# Fitting a helical minibinder to the strands and loops of GroES

This site on the bacterial co-chaperonin GroES posed a mixed chemical problem. Isoleucines, a valine, a leucine and a proline lay among charged side chains, threonine hydroxyls and backbone polar groups. A binder had to cover nonpolar surface while accommodating neighbours that would otherwise interact with water.

Target sequence: MANKVNVTPLHDRVIVKPAAAEEKTAGGIIIPDTAKEKPQRGVVVAAGPGKKDEPVTVKEGDTVLYGKYAGTEISIEGNDYLIMRESDILAIV

Starting minibinder, 88 residues: MTAEELFRATKAALRARKVDELRDGIRRLEALAEKVDDKDSAEEMRDGIDVLRKIADTQDFSKESVNQGLIALVILQEVYEEAERRAQ

Predicted starting complex, target first:
């Protein structure tokens, strides 16, 4: 399980701990794939409150799929996460 | 000072727990938000600025508060940059 973070992102933002599928395969070939949009998997570690009348529906602990280039990389206490809009999330799995 | 330099300087002030530099960054970010024509974007920027202002006002630089402020700055910068692209 990804580390719990003690932050609440603003608005419709969600913080995701990426599953290390390709990065767990140390020494694997990184092939740029500008023609493909492969979904990525991760666990929601924090979710914002949403906007008025538009609450965020994903919740802390959900496993989600998101677009490969979704979000911005952030580091919190030495751990790497992504922050993204909820609309970047493709599915809860 | 460019917007990129402003965001960088404000993040540095927050990490270094330098209240006066953080307040200067907040003041400049408020001025930046006033120049954003898109009302929703400007409001989102001001909400991020409010997080930073709370840190400066309470002088709470706990690890949790600093992390909260850094996240707010990332979001604020993304909102600003998106608004600038839409204005072109």
């Amino acid at each position: 399980m990804a580390n719990k973070v003690n932050v609440t992102p603003l608005h419709d933002r969600v913080i995701v701990k990426p599953a290390a599928a390709e990065e767990k395969t140390a020494g694997g070939i990184i092939i740029p794939d500008t023609a493909k949009e492969k979904p990525q998997r991760g666990v929601v570690v924090a979710a914002g409150p949403g906007k008025k009348d538009e609450p965020v529906t994903v919740k802390e602990g959900d496993t989600v799929l998101y677009g490969k280039y979704a979000g911005t990389e952030i580091s919190i206490e030495g751990n790497d996460y992504l922050i993204m809009r909820e609309s970047d999330i493709l599915a809860i799995v | 000072m460019t917007a990129e330099e402003l965001f960088r300087a404000t993040k540095a002030a927050l990490r270094a727990r330098k209240v006066d530099e953080l307040r200067d960054g907040i003041r400049r970010l408020e001025a930046l938000a006033e120049k954003v024509d898109d009302k929703d974007s400007a409001e989102e920027m001001r909400d991020g600025i409010d997080v930073l202002r709370k840190i400066a006002d309470t002088q709470d630089f706990s690890k949790e508060s600093v992390n909260q402020g850094l996240i707010a700055l990332v979001i604020l910068q993304e909102v600003y940059e998106e608004a600038e692209r839409r204005a072109q």

All structures and binding outcomes here were computed rather than measured. Each candidate carried a substitution in the best design so far, called the reference, and was compared with it. The starting binder met GroES mainly through helix 4, while helix 3 reached the target's H11 and K51.

## Helix 4 along the target surface

The first candidate carried L70→M in helix 4, and the predicted verdict on binding was no change. Neither leucine nor the more flexible methionine kept a consistent contact with GroES, so the exchange probably had little opportunity to affect the interface. The reference kept L70.

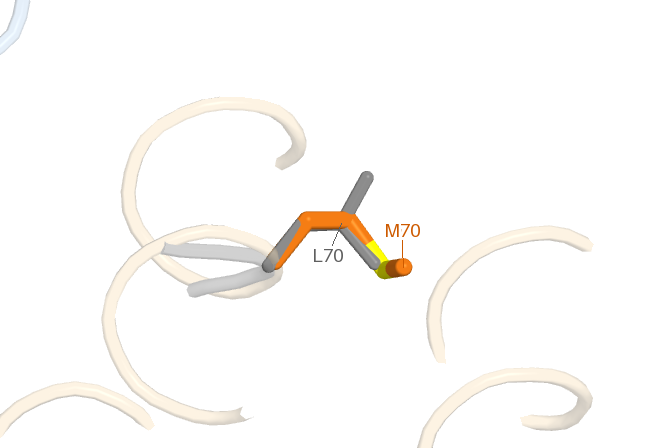
The binder's L70→M substitution, with the old side chain in gray and the new in orange; target residues, blue in the close-ups, were too distant to be drawn here. Here and below, any dashes link polar atoms that lie close in one sampled model; a bond that most other predictions lack is treated as absent in the text.

Relative to the reference, V74→A was predicted to disfavor complex formation. The helix 4 valine had rested against T72 on a target strand, whereas alanine only grazed the target's I74. The hydrogen bond from binder E78 to target T72 also disappeared. Valine's branched side chain may therefore have both filled space and helped position a polar contact one helical turn away. V74 stayed.

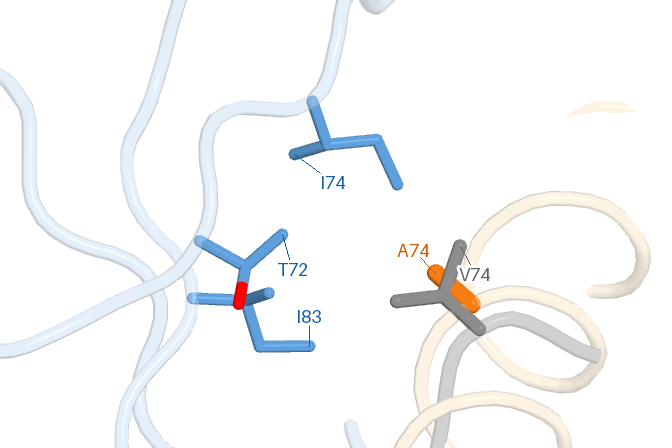
The binder's V74→A substitution beside target T72, I74 and I83.

Once Q68→N was in helix 4, the computed affinity was essentially unchanged. Both amides lay against target V7 and hydrogen bonded to the backbone of target T8. Asparagine is a methylene shorter than glutamine, but this loop was apparently within reach of either. The reference retained Q68.

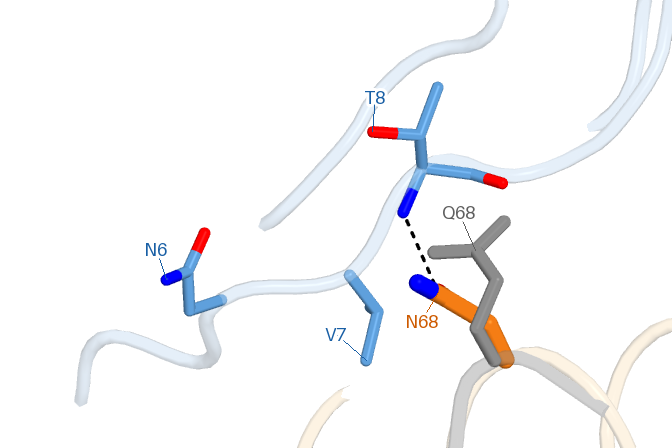
The binder's Q68→N substitution with target N6, V7 and T8.

The E78→Y candidate was predicted to bind far less tightly than the reference. From helix 4, glutamate had formed a salt bridge with target R13 and a hydrogen bond with target T72, both strand residues. Tyrosine could not be placed reliably, so its contacts were unknown. A bulky aromatic ring may have fitted this polar spot poorly, although no dependable structure supported that inference. The substitution was dropped.

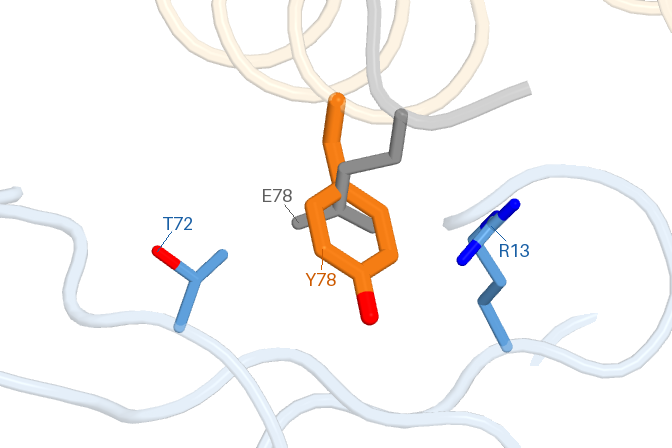
The binder's E78→Y substitution with target R13 and T72.

## Helix 3 and the target loops

With E44→R in helix 3, the candidate was expected to match the reference as a binder. Glutamate had leaned on target H11 and formed a salt bridge with target K51. Arginine packed against both, bringing its positive charge close to the lysine's. Such a reversal might seem costly, but water screens exposed charges, and the added packing may have offset the repulsion. E44 remained.

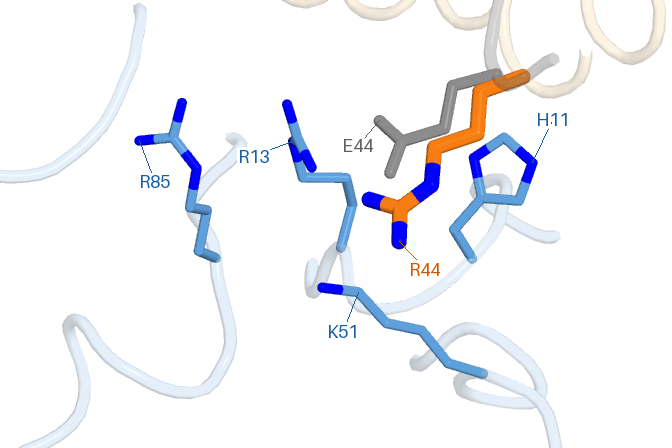
The binder's E44→R substitution among target H11, R13, K51 and R85.

For V51→I, also in helix 3, the modelled verdict was that binding held steady. Valine had only brushed L10 in a target loop, and isoleucine's extra carbon made fuller contact with it. That gain was apparently too small to matter, a reminder that a new contact in a model need not improve the prediction. The binder kept V51.

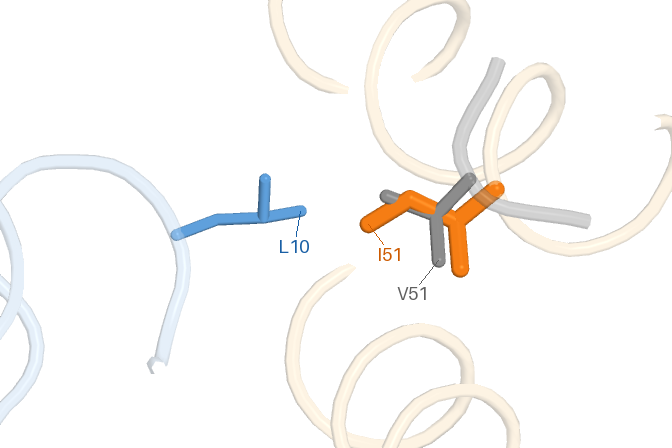
The binder's V51→I substitution next to target L10.

## The N-terminal half of helix 4

Compared with the reference, K63→S seemed in the model to leave complex formation unaffected. Lysine had lain against the target's loop residue E77, and serine hydrogen bonded to it instead. A long charged side chain and a small hydroxyl thus appeared to be comparable ways of meeting this carboxylate. K63 was retained.

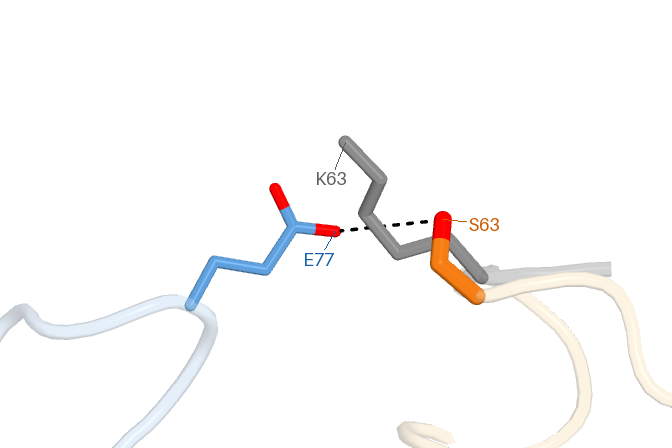
The binder's K63→S substitution next to target E77.

After I71→L was introduced, predicted affinity stayed about the same. Isoleucine had contacted target P9 and I74, while leucine contacted target V7, P9, I15 and I83. These isomers branch at different carbons, so the substitution redistributed the same nonpolar bulk across the patch. Reaching different neighbours evidently offered no net advantage, and I71 stayed in the reference.

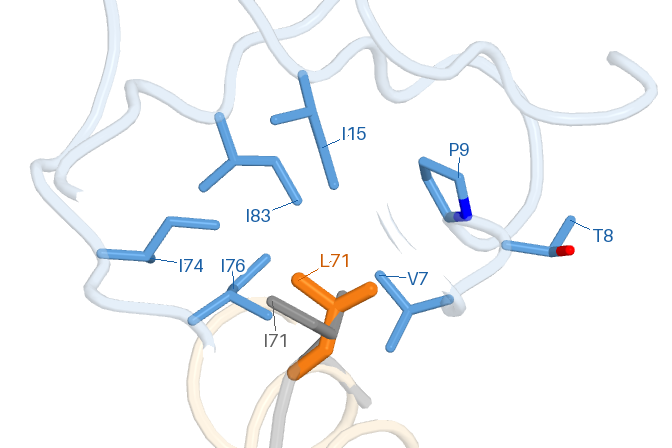
The binder's I71→L substitution with target V7, P9, I15, I74, I76 and I83.

The E64→V candidate was computed to bind about as tightly as the reference. Glutamate and valine both sat against N6 in a target loop. Because a charged and a nonpolar residue served equally, this contact probably depended little on the carboxylate. The reference kept E64.

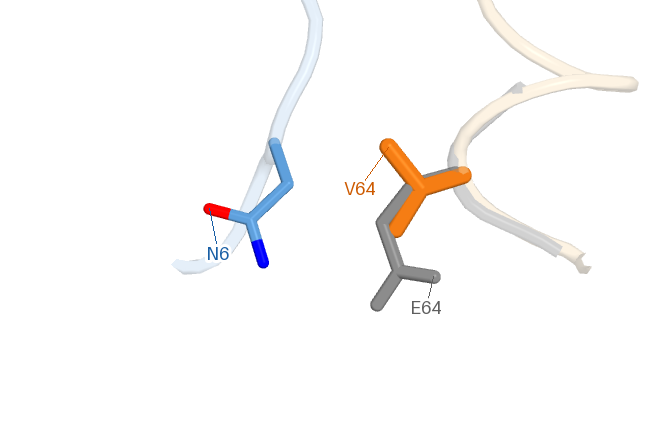
The binder's E64→V substitution beside target N6.

## The target strands and the neighbouring histidine loop

With E78→Q in helix 4, the candidate was predicted to outperform the reference. Glutamine replaced the salt bridge to target R13 with a hydrogen bond, preserved the bond to target T72, and added another to the backbone of target I83. The binder's I71 and V74 also gained packing against that isoleucine.

Glutamine is nearly the same shape as glutamate, but its amide can donate hydrogen bonds as well as accept them. That ability plausibly let it engage the backbone and seat the helix better, in a space that had not seemed to suit tyrosine. Q78 was carried forward in the new reference.

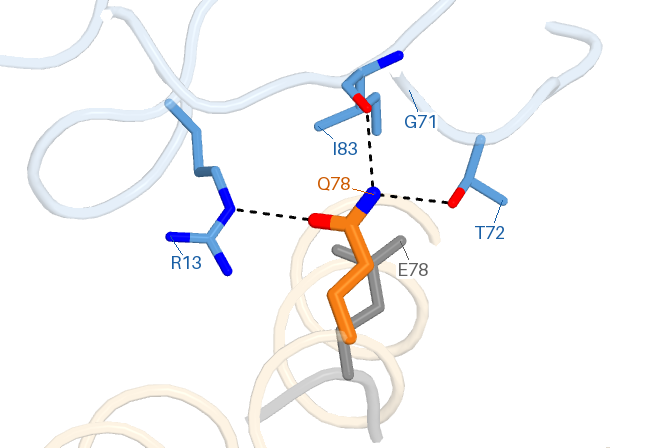
The binder's E78→Q substitution with target R13, G71, T72 and I83.

L70→M was then tested in this background, and the predicted verdict was unchanged binding. Leucine and methionine each made only glancing contact with target I74. As before, this helix 4 position seemed too peripheral for the exchange to count, and L70 stayed.

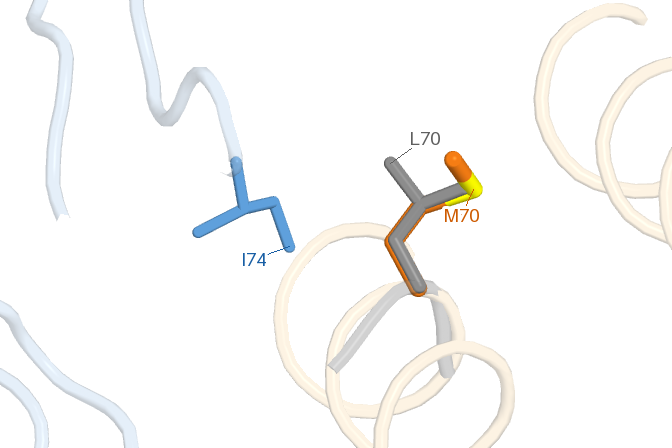
The binder's L70→M substitution near target I74.

Against the reference, D47→L in helix 3 was predicted to make complex formation less favorable. Aspartate had both touched target H11 and hydrogen bonded to it, whereas leucine could offer only packing. Elsewhere, binder I71 and I75 lost contact with target P9, and binder E44 came close to the similarly charged target D12. The hydrogen bond may have helped hold the binder in register with this loop, which would explain effects reaching into helix 4. D47 was kept.

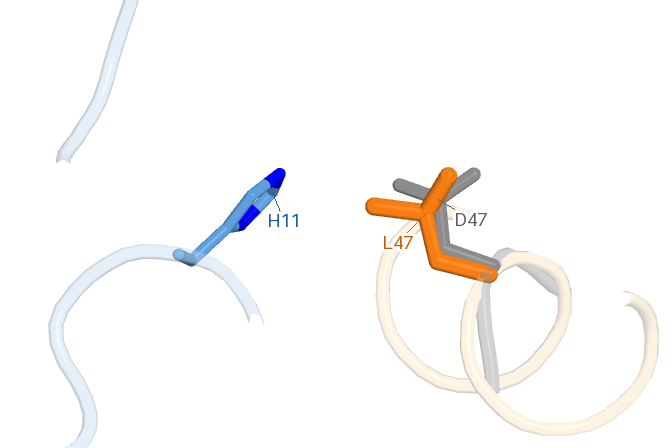
The binder's D47→L substitution beside target H11.

## The nonpolar patch and its charged borders

Once I71→V was in helix 4, the predicted affinity was higher. In the reference, isoleucine had packed against target V7, P9, I15, I76 and I83, and valine kept all of these except I76. The contacts alone did not explain the gain. Perhaps the smaller side chain relieved crowding, which would fit the neutral result for the equally bulky leucine, although that had been tested in an earlier background. V71 became part of the reference.

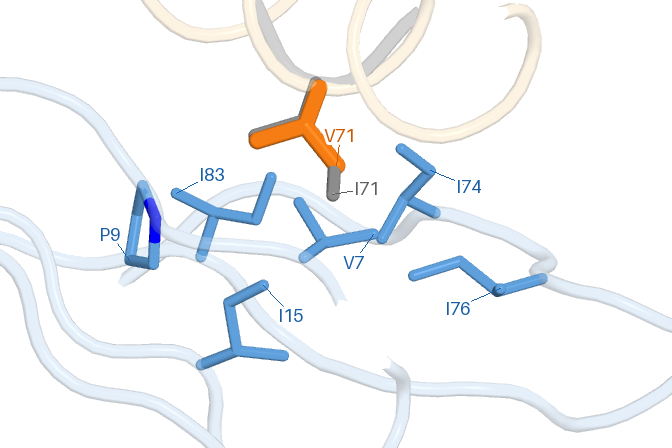
The binder's I71→V substitution among target V7, P9, I15, I74, I76 and I83.

The V79→D candidate was modelled as binding more tightly than the reference. Valine, farther along helix 4, had scarcely reached target R13. Aspartate formed salt bridges with the target's strand residues R13 and R85, and binder E44 gained a salt bridge to the same R13. The likely benefit was charge complementarity, since a carboxylate now faced arginines to which valine had offered little. D79 was carried forward with V71 and Q78.

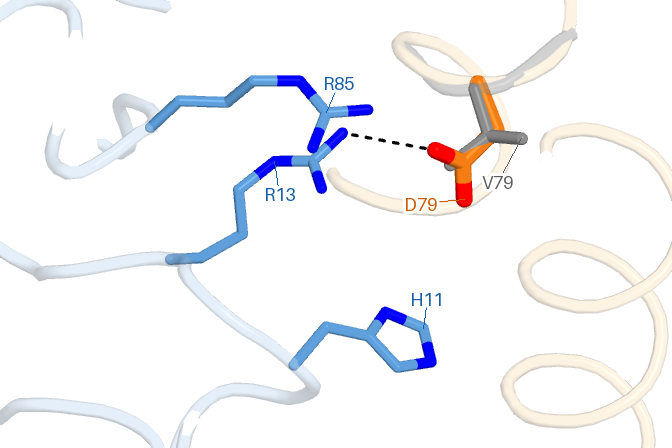
The binder's V79→D substitution with target H11, R13 and R85.

With Q78→M in the candidate, the reference was expected to remain the better binder. Methionine lay against target R13, T72 and I83, but it made none of glutamine's hydrogen bonds to them. Target R13 also gained a salt bridge from binder E82 while losing the one from binder E44. Taken with the glutamate and tyrosine results, this suggested that filling the space was insufficient and that the spot favored a modestly sized group able to both donate and accept hydrogen bonds. Q78 stayed.

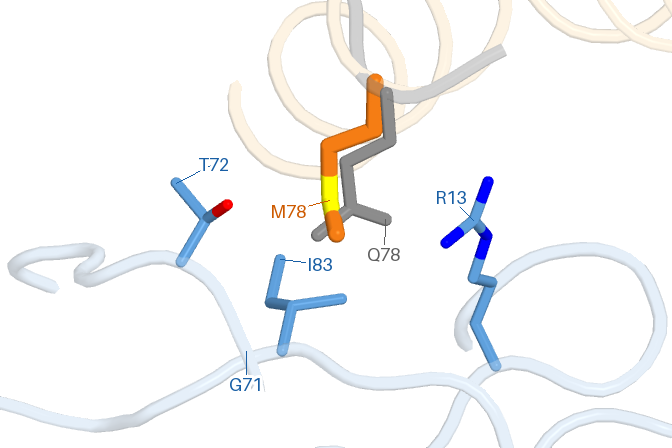
The binder's Q78→M substitution with target R13, G71, T72 and I83.

For N67→K in helix 4, the computed verdict was steady binding. Asparagine had rested on target I76 and hydrogen bonded to target E77. Lysine formed a salt bridge with that glutamate, packed against target V7 and I76, and hydrogen bonded to the backbone of target V5. Meanwhile, binder V71 lost contact with target I74. That loss, together with the cost of ordering and partly desolvating a long charged side chain, may have cancelled the gains. N67 was retained.

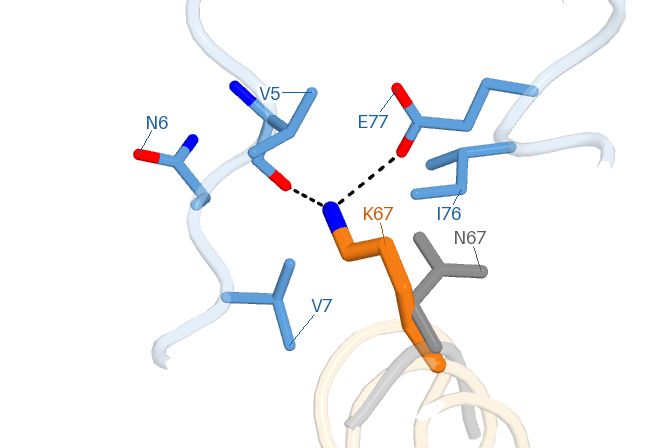
The binder's N67→K substitution with target V5, N6, V7, I76 and E77.

## The whole interface

The best design overall combined I71→V, E78→Q and V79→D. It was predicted to bind far better than the starting design, and its interface was modelled with confidence.

Final sequence: MTAEELFRATKAALRARKVDELRDGIRRLEALAEKVDDKDSAEEMRDGIDVLRKIADTQDFSKESVNQGLVALVILQQDYEEAERRAQ

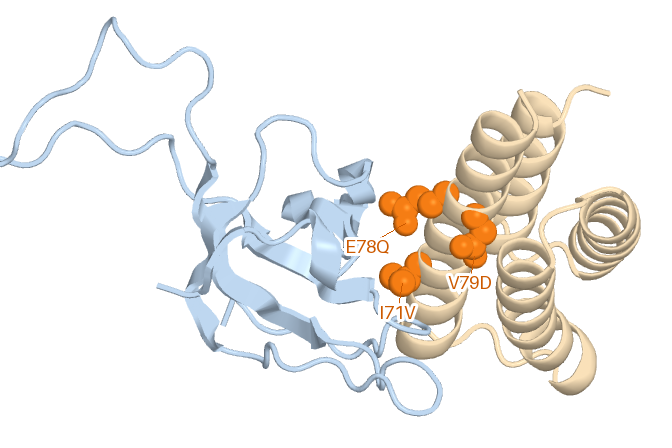
The whole final complex, with GroES in pale blue, the binder in pale orange and the side chains that differed from the start as orange spheres.

The predictions favored a nonpolar stripe on helix 4, formed by binder V71, V74 and I75, covering the target surface around P9, I74 and I83. Size mattered differently along it: valine did better than isoleucine at binder position 71, but shrinking position 74 to alanine was unfavorable. Binder I75 was never varied, so its role rested on contacts alone.

Beside this stripe, the predictions favored specific polar partners. These were an amide at binder position 78 for target R13, T72 and the I83 backbone, a carboxylate at binder position 79 for target R13 and R85, and a hydrogen-bonding aspartate at binder position 47 for target H11. Binder E44 and E82 added salt bridges to the target's basic residues in the final model. Binder positions 44, 51, 63, 64, 67, 68 and 70 tolerated the substitutions tried without benefiting, although position 44 was tested before it engaged the arginines.

The changes to avoid, by these predictions, were an aromatic or nonpolar side chain at binder position 78, a nonpolar replacement at position 47, and loss of bulk at position 74.